# Side-chain swaps in a nanobody against a Flavobacterium type 11 methyltransferase

Target, possibly a single domain of the full protein: MVFVFKTNIDSVSKVKKVTPKLNRLFPNSKWNFDLEDCDNILRFECKDDIIEKVIFLLKVIGFECEAL

Starting nanobody: QVQLQESGGGLVQAGGSLRLSCTTSGFTSRIVIVSWFRQAPGEEREFVGAIHTWLDLTYYADSVKGRFTISRDNAKNTFYLQMNSLKTEDTAVYYCAAPDDPNLRFTRAEKYDYWGQGTQVTVSS

Modelled complex:
């Protein structure tokens, strides 16, 4: 399944800040950021529904996201 | 059916500490998020903090961040709210709550289906 989020993660340094936690907590998922998109898109490919987990994690780190 | 019961409330002096407990029973293996809310007289319930049981992560309202800590003891089906550096404005009835389903707006009280009866915390100056 593919999940898409609008985020406020708008720089490579912010992506690097979240990357270790995404990798640790979602090791069986493929994800990427599209920073060329004005909504700073996070794309997540996972077999399980992970929407609420991603939202919780990003909020803990100090970022915001909205599932699209 | 999930049941929640708070305990540990009481009177404490400002600057002091208090530990609240939230004991869960029923189908507790389905509890994904447990949150603490508080309500002062004449006010709406205010989000205090949450723990995500799958991620093992916690999130706190700005008003309590750095002073309050949420933890759990799975063997006892119990969640804790450790409150340090208490202020008079922390005086309220404290509730623990859990949703029937995980929800996207975990800081909103109306998204929670199961509530304890509350425990009073009074912080004196």
């Amino acid at each position: 399944m593919v999940f898409v989020f609008k985020t406020n993660i708008d720089s490579v340094s912010k992506v690097k800040k979240v990357t270790p936690k995404l990798n640790r907590l979602f090791p069986n998922s493929k994800w990427n950021f599209d920073l060329e998109d004005c909504d700073n898109i996070l794309r997540f490919e996972c077999k399980d529904d992970i929407i609420e987990k991603v939202i919780f994690l990003l909020k803990v780190i100090g970022f915001e996201c909205e599932a699209l | 059916q999930v049941q929640l019961q708070e305990s540990g409330g009481g009177l404490v002096q400002a600057g002091g500490s208090l530990r609240l407990s939230c004991t869960t029973s029923g189908f507790t293996s389905r509890i994904v998020i447990v949150s603490w809310f508080r309500q002062a007289p004449g006010e709406e319930r205010e989000f205090v903090g949450a723990i995500h049981t799958w991620l093992d992560l916690t999130y706190y309202a700005d008003s309590v961040k750095g002073r309050f800590t949420i933890s759990r003891d799975n063997a006892k089906n119990t969640f804790y709210l450790q409150m340090n550096s208490l202020k008079t404005e922390d005086t309220a009835v404290y509730y623990c709550a859990a949703p029937d389903d995980p929800n996207l707006r975990f800081t909103r009280a109306e998204k929670y289906d199961y509530w304890g009866q509350g425990t009073q915390v009074t912080v004196s100056s």

The site is largely helical and centres on target residues I51 to V60, with L25 nearby. Along this stretch, the target's nonpolar I55, F56, L57 and V60 alternate with its charged E52, K53 and K59. The starting nanobody meets them through CDR2 and CDR3.

All structures and binding outcomes here are computational estimates, and none has been measured. Residues are numbered sequentially along each chain, without an antibody numbering scheme. Each candidate is compared with its parent sequence, the best design up to that point.

## Y59→W

Y59→W pushes predicted binding sharply downward. In the parent sequence, this CDR2 tyrosine rests against target K59 and V60, whereas the candidate cannot be placed reliably on the target. The larger indole may not fit the space that the phenol occupies.

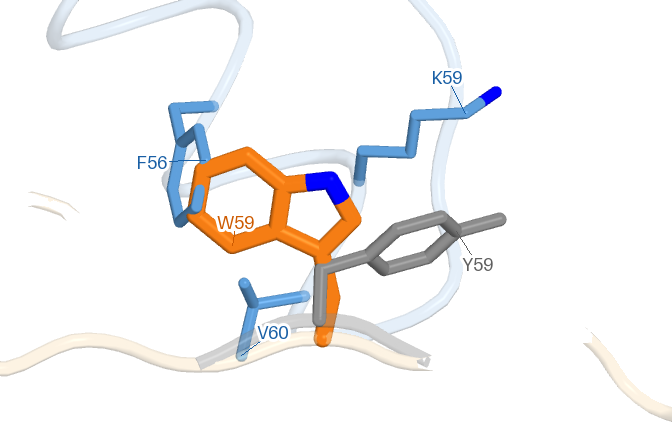
Y59→W overlaid on the parent pose, with the old side chain in gray, the new one in orange and target F56, K59 and V60 in blue. Here and below, any dashes link polar atoms that lie close in one sampled model; some don't hold up in repeat predictions, and the text doesn't count them.

## H52→M

With H52→M, modelled binding drops steeply. Binder H52, in CDR2, hydrogen-bonds to target E52 and lies against both E52 and F56. Methionine has neither a ring nor a side-chain hydrogen-bond donor, which may be why no dependable complex emerges.

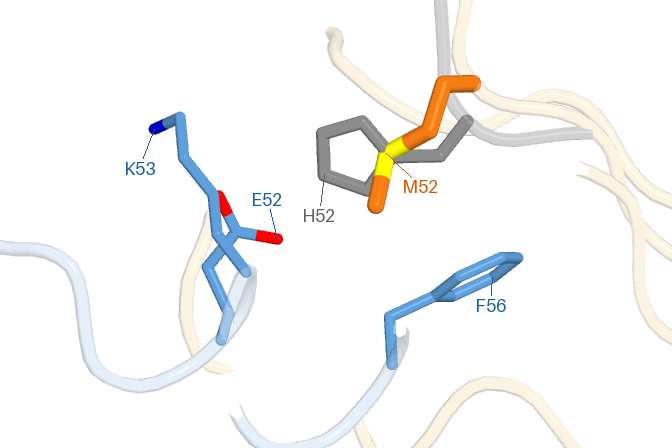
H52→M overlaid on the parent pose, beside target E52, K53 and F56.

## A50→G and I51→V

Against the parent sequence, A50→G with I51→V likely loses heavily on binding. In CDR2, A50 sits against target F56, while binder I51 only grazes it. Both swaps remove nonpolar bulk, but the candidate's placement is uncertain, and this pair alone cannot show which matters.

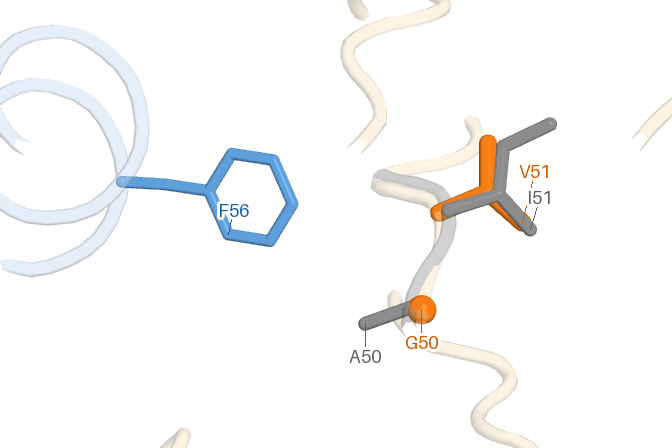
A50→G and I51→V overlaid on the parent pose, beside target F56.

## W54→S

The W54→S candidate looks like a better binder than the parent sequence in the prediction. The CDR2 tryptophan leans on target K53, which serine scarcely reaches. Reduced contact does not itself explain a gain, though a small polar residue may let the loop settle more comfortably. S54 is carried forward.

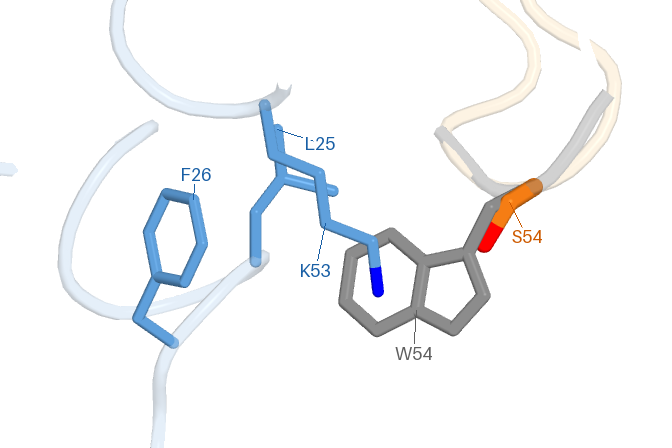
W54→S with target L25, F26 and K53.

## H52→V

H52→V sends computed binding far downward. The histidine still bonds to target E52 and touches F56 in the new parent sequence, while the valine candidate has no well-defined binding mode. A short, branched hydrocarbon cannot supply that bond and probably covers F56 poorly.

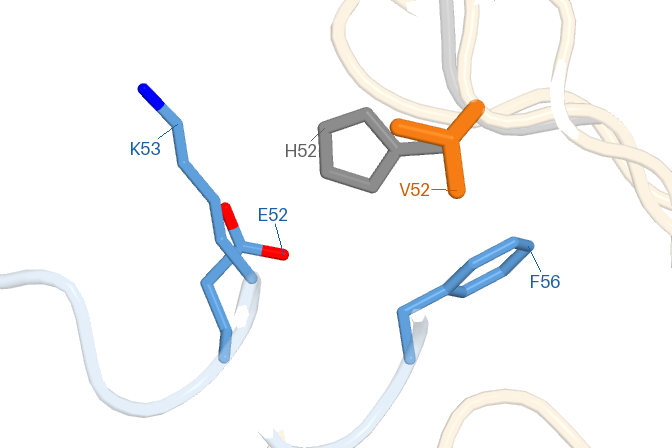
H52→V overlaid on the parent pose, beside target E52, K53 and F56.

## L57→Y and N103→H

With L57→Y and N103→H together, predicted binding falls sharply. Binder L57, in CDR2, meets target F56 and L57. In CDR3, N103 lies against target E52 and hydrogen-bonds to its backbone. Either new ring could crowd its neighbours, but the modelled complex is too uncertain to separate their effects.

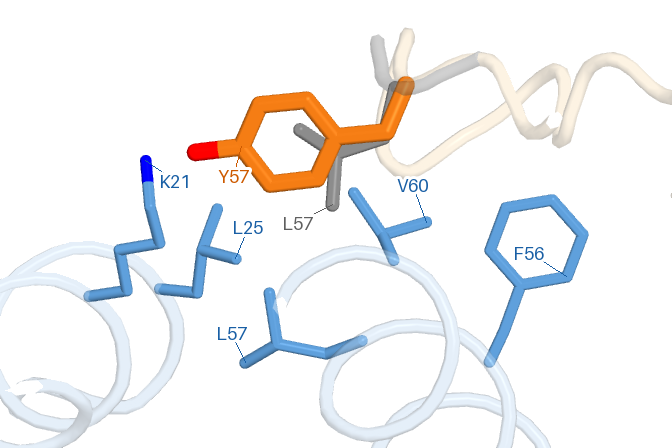
L57→Y with target K21, L25, F56, L57 and V60.

## Y59→P and T107→P

Against the parent sequence, Y59→P with T107→P is expected to lose by a wide margin. Binder Y59 now spans target F56, K59 and V60, while T107 in CDR3 just brushes K59. The candidate finds no clear placement. Losing the aromatic ring could account for this, as could the backbone restriction imposed by either proline.

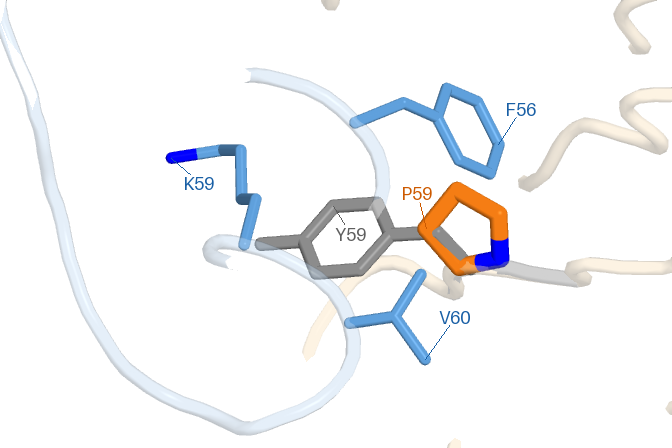
Y59→P overlaid on the parent pose, beside target F56, K59 and V60.

## H52→V and T58→L

The candidate with H52→V and T58→L is modelled as a much worse binder than the parent sequence, with no trustworthy orientation. Binder T58, in CDR2, makes only marginal contact with target V60. Removing the histidine that bonds to target E52 is already costly alone, so leucine evidently offers no rescue, and its own effect is unknown.

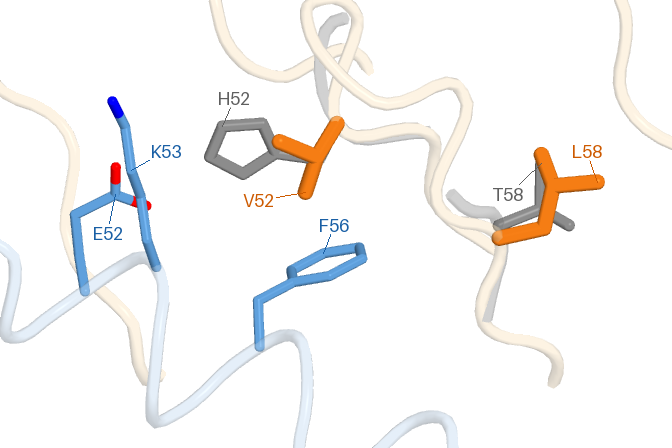
H52→V and T58→L overlaid on the parent pose, beside target E52, K53 and F56.

## P102→Y

P102→Y pushes predicted binding downward. Proline and tyrosine both rest on target E52 from this CDR3 position, and binder I33 even gains contact with target F56. The contacts therefore do not explain the loss. Proline's rigidity may help to shape the loop.

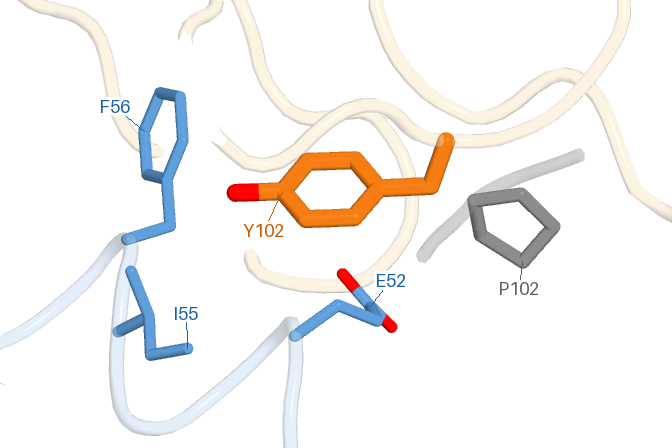
P102→Y with target E52, I55 and F56.

## Y59→W in the S54 background

When Y59→W is made with binder S54 present, modelled binding again drops steeply. The tyrosine's contacts with target F56, K59 and V60 give way to an unresolved arrangement. The same result in both backgrounds suggests that aromatic character is insufficient here, and that tyrosine's size or shape matters.

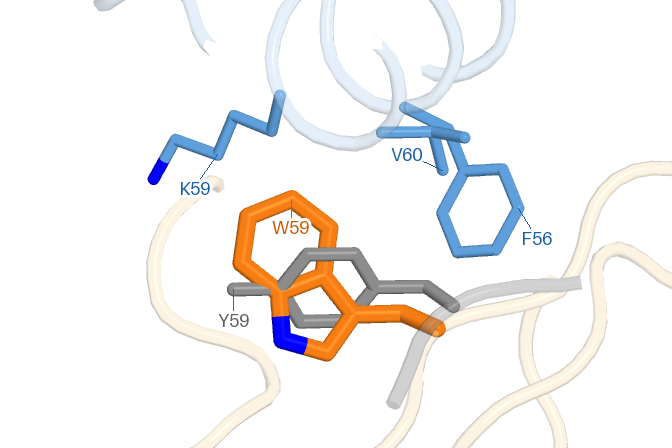
Y59→W with target F56, K59 and V60.

## D101→G

Against the parent sequence, D101→G is predicted to win on binding. Neither residue holds a steady contact with the target from this CDR3 position, but nearby binder L104 now reaches target I51. Glycine may let the loop adjust, and removing a negative charge may ease repulsion from target E52. G101 joins S54 in the parent sequence.

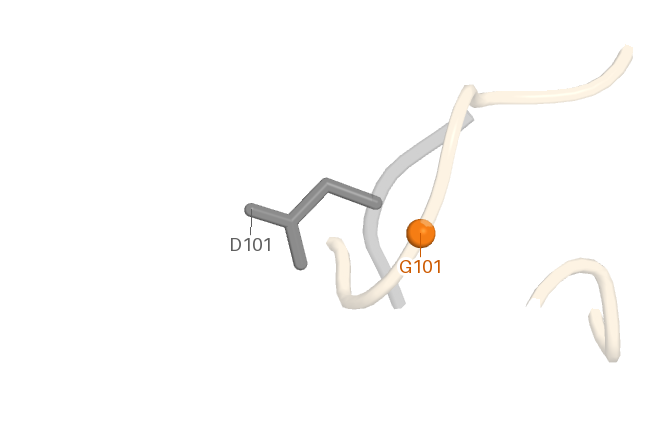
D101→G, with no target residue near enough to be drawn.

## H52→L and S54→D

The candidate with H52→L and S54→D looks like a far worse binder in the model, which cannot settle its position. Leucine cannot reproduce the histidine's hydrogen bond to target E52. Aspartate might in principle pair with target K53, which S54 skims, but any such benefit is insufficient. The earlier histidine swaps make H52→L the likelier cause, although it is not isolated here.

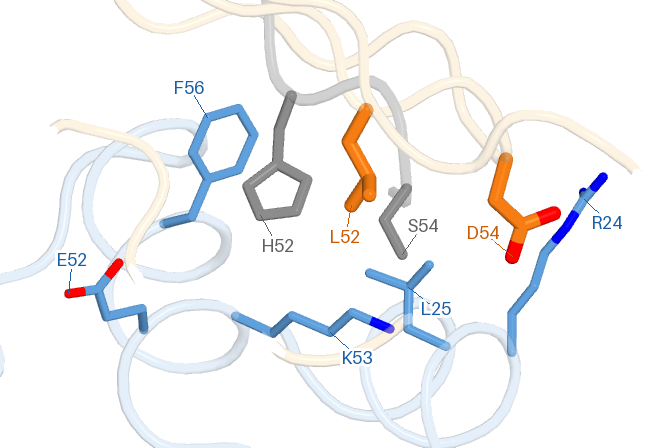
H52→L and S54→D with target R24, L25, E52, K53 and F56.

## L57→E

L57→E moves computed binding downward. The glutamate keeps the leucine's contacts with target F56 and L57, adds contact with target K21, and forms salt bridges to K21 and R24. A plausible reading is that these ion pairs do not repay the cost of placing a charge beside a nonpolar patch. More contacts need not mean a better interface.

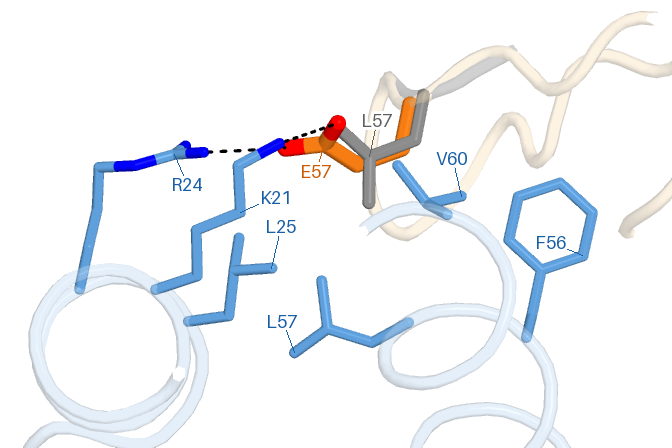
L57→E with target K21, R24, L25, F56, L57 and V60.

## I51→V

With I51→V alone, predicted binding holds about steady, and the parent sequence keeps isoleucine. Both side chains only graze target F56. This points to A50→G as the probable source of the earlier paired loss, although the background has since changed.

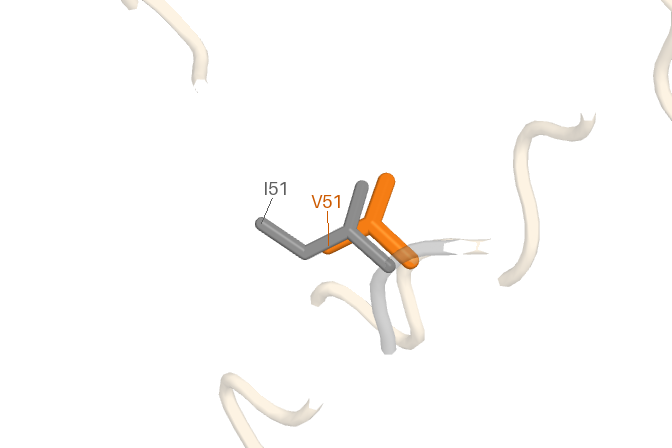
I51→V, with no target residue near enough to be drawn.

## L55→D

Against the parent sequence, L55→D is predicted to lose heavily. This CDR2 leucine nestles among target L25, K53 and F56, whereas the aspartate candidate yields no credible complex. Despite the nearby lysine, the spot probably calls for nonpolar surface, which a short, strongly hydrated side chain cannot provide.

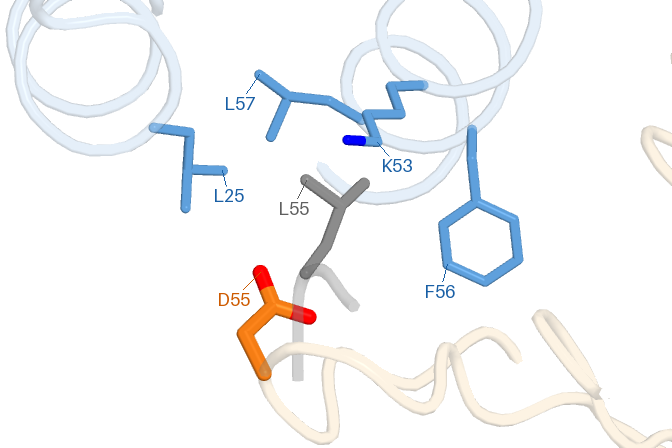
L55→D overlaid on the parent pose, beside target L25, K53, F56 and L57.

## V32→T and T53→L

The candidate with V32→T and T53→L looks like a better binder than the parent sequence in the prediction. In CDR1, V32 hardly reaches target E52, while the similarly shaped threonine brings a hydroxyl and hydrogen-bonds to it. Binder position 53, in CDR2, has no consistent target contact before or after.

The surrounding contacts also shift. Binder I33 gains target E52, and binder Y59 picks up target F56 again. Binder H52 now lies against target K53 in place of E52 but keeps its hydrogen bond, and binder L57 loses target L57. The new bond from T32 is an attractive explanation, but neither swap is tested alone. Both are carried forward.

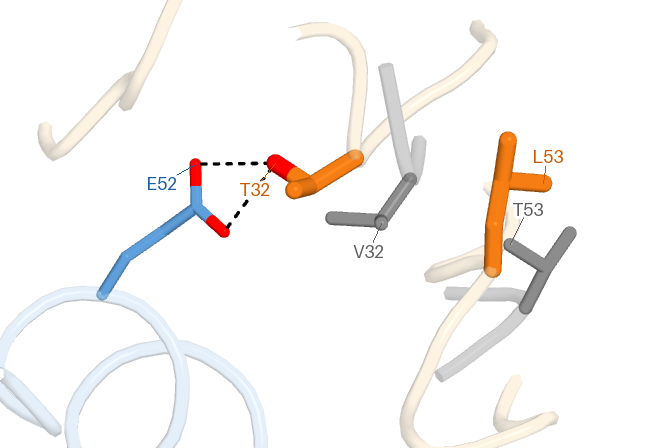
V32→T and T53→L with target E52.

## G101→W

G101→W pushes modelled binding downward. In this parent sequence, the glycine lightly touches target E52. Tryptophan makes no lasting target contact, and binder I33 loses its contact with E52. The added bulk may disturb the neighbouring loops while offering the target nothing.

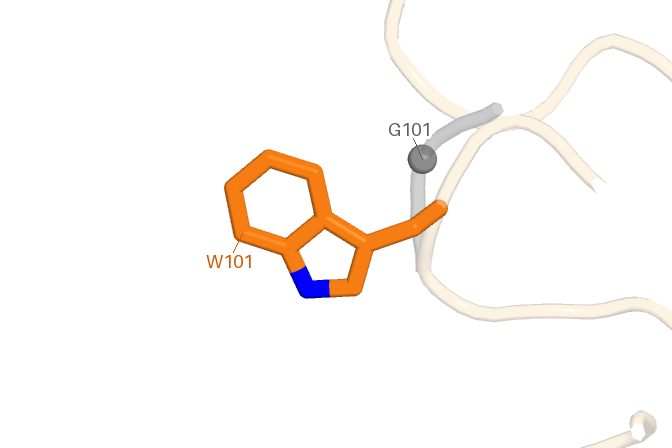
G101→W, with no target residue near enough to be drawn.

## I51→L

With I51→L, computed binding is essentially unchanged, and the swap is not retained. Leucine, like isoleucine and valine, merely brushes target F56. This binder position appears to tolerate modest changes in aliphatic shape.

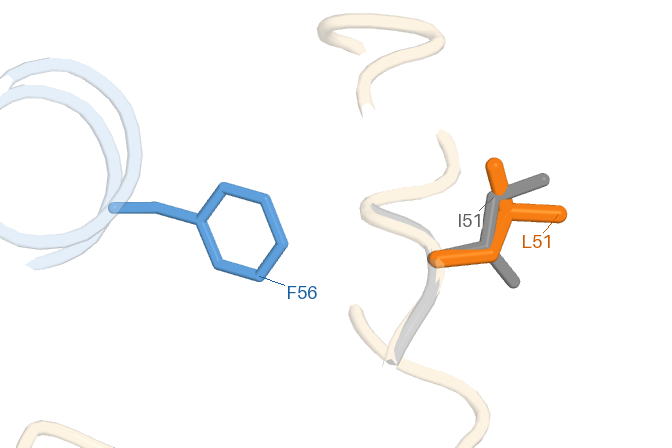
I51→L with target F56.

## N103→T

Against the parent sequence, N103→T is expected to lose on binding. Both residues make a backbone hydrogen bond to target E52, so the contacts leave the difference unexplained. Threonine's branching close to the backbone may suit this part of CDR3 less well. N103 stays.

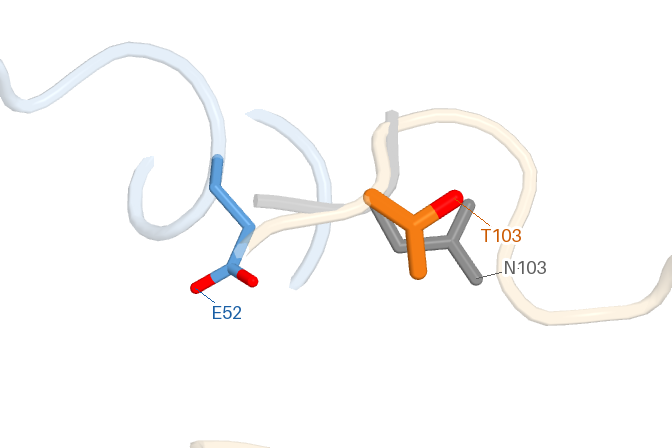
N103→T with target E52.

## The design with V32→T, T53→L, W54→S and D101→G

The best design of the series: QVQLQESGGGLVQAGGSLRLSCTTSGFTSRITIVSWFRQAPGEEREFVGAIHLSLDLTYYADSVKGRFTISRDNAKNTFYLQMNSLKTEDTAVYYCAAPDGPNLRFTRAEKYDYWGQGTQVTVSS

Its predicted binding is far better than that of the starting nanobody, and its interface is modelled with confidence.

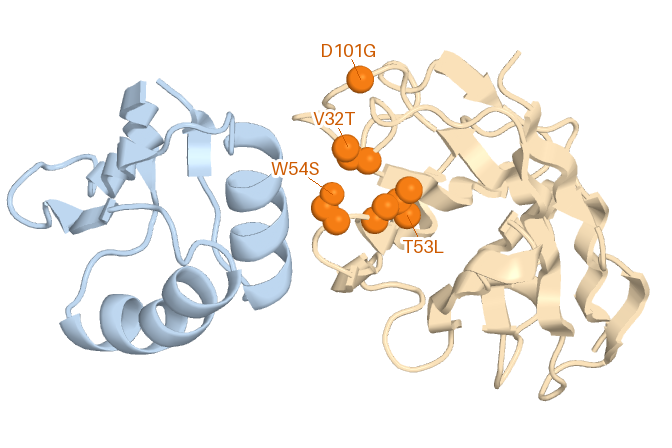
The whole final complex, with the target in pale blue, the binder in pale orange and the side chains that differ from the start as orange spheres.

## What this target wants from a binder

The predictions favor a nonpolar enclosure around target F56, formed by binder I33, A50, L55, L57, Y59 and F106 together with the ring of H52. Leucine is preferred at binder positions 55 and 57, tyrosine at 59 and probably alanine at 50. Binder L104 extends the cover to target I51 and I55, while Y59 and F106 lie along target K59. The roles of binder I33, L104 and F106 rest on contacts alone, since none is swapped.

Target E52 is the polar anchor, with hydrogen bonds from binder T32, H52 and the backbone of N103. Every candidate lacking the histidine fares far worse. At the margins, the predictions favor a small serine at binder position 54 and glycine at 101, with P102 and N103 left in place. Binder position 51 accepts isoleucine, valine or leucine, and L53 is supported only in company with T32.

The swaps to avoid, according to the predictions, are nonpolar replacements for binder H52, acidic residues at 55 or 57, tryptophan at 54, 59 or 101, tyrosine at 102 and threonine at 103.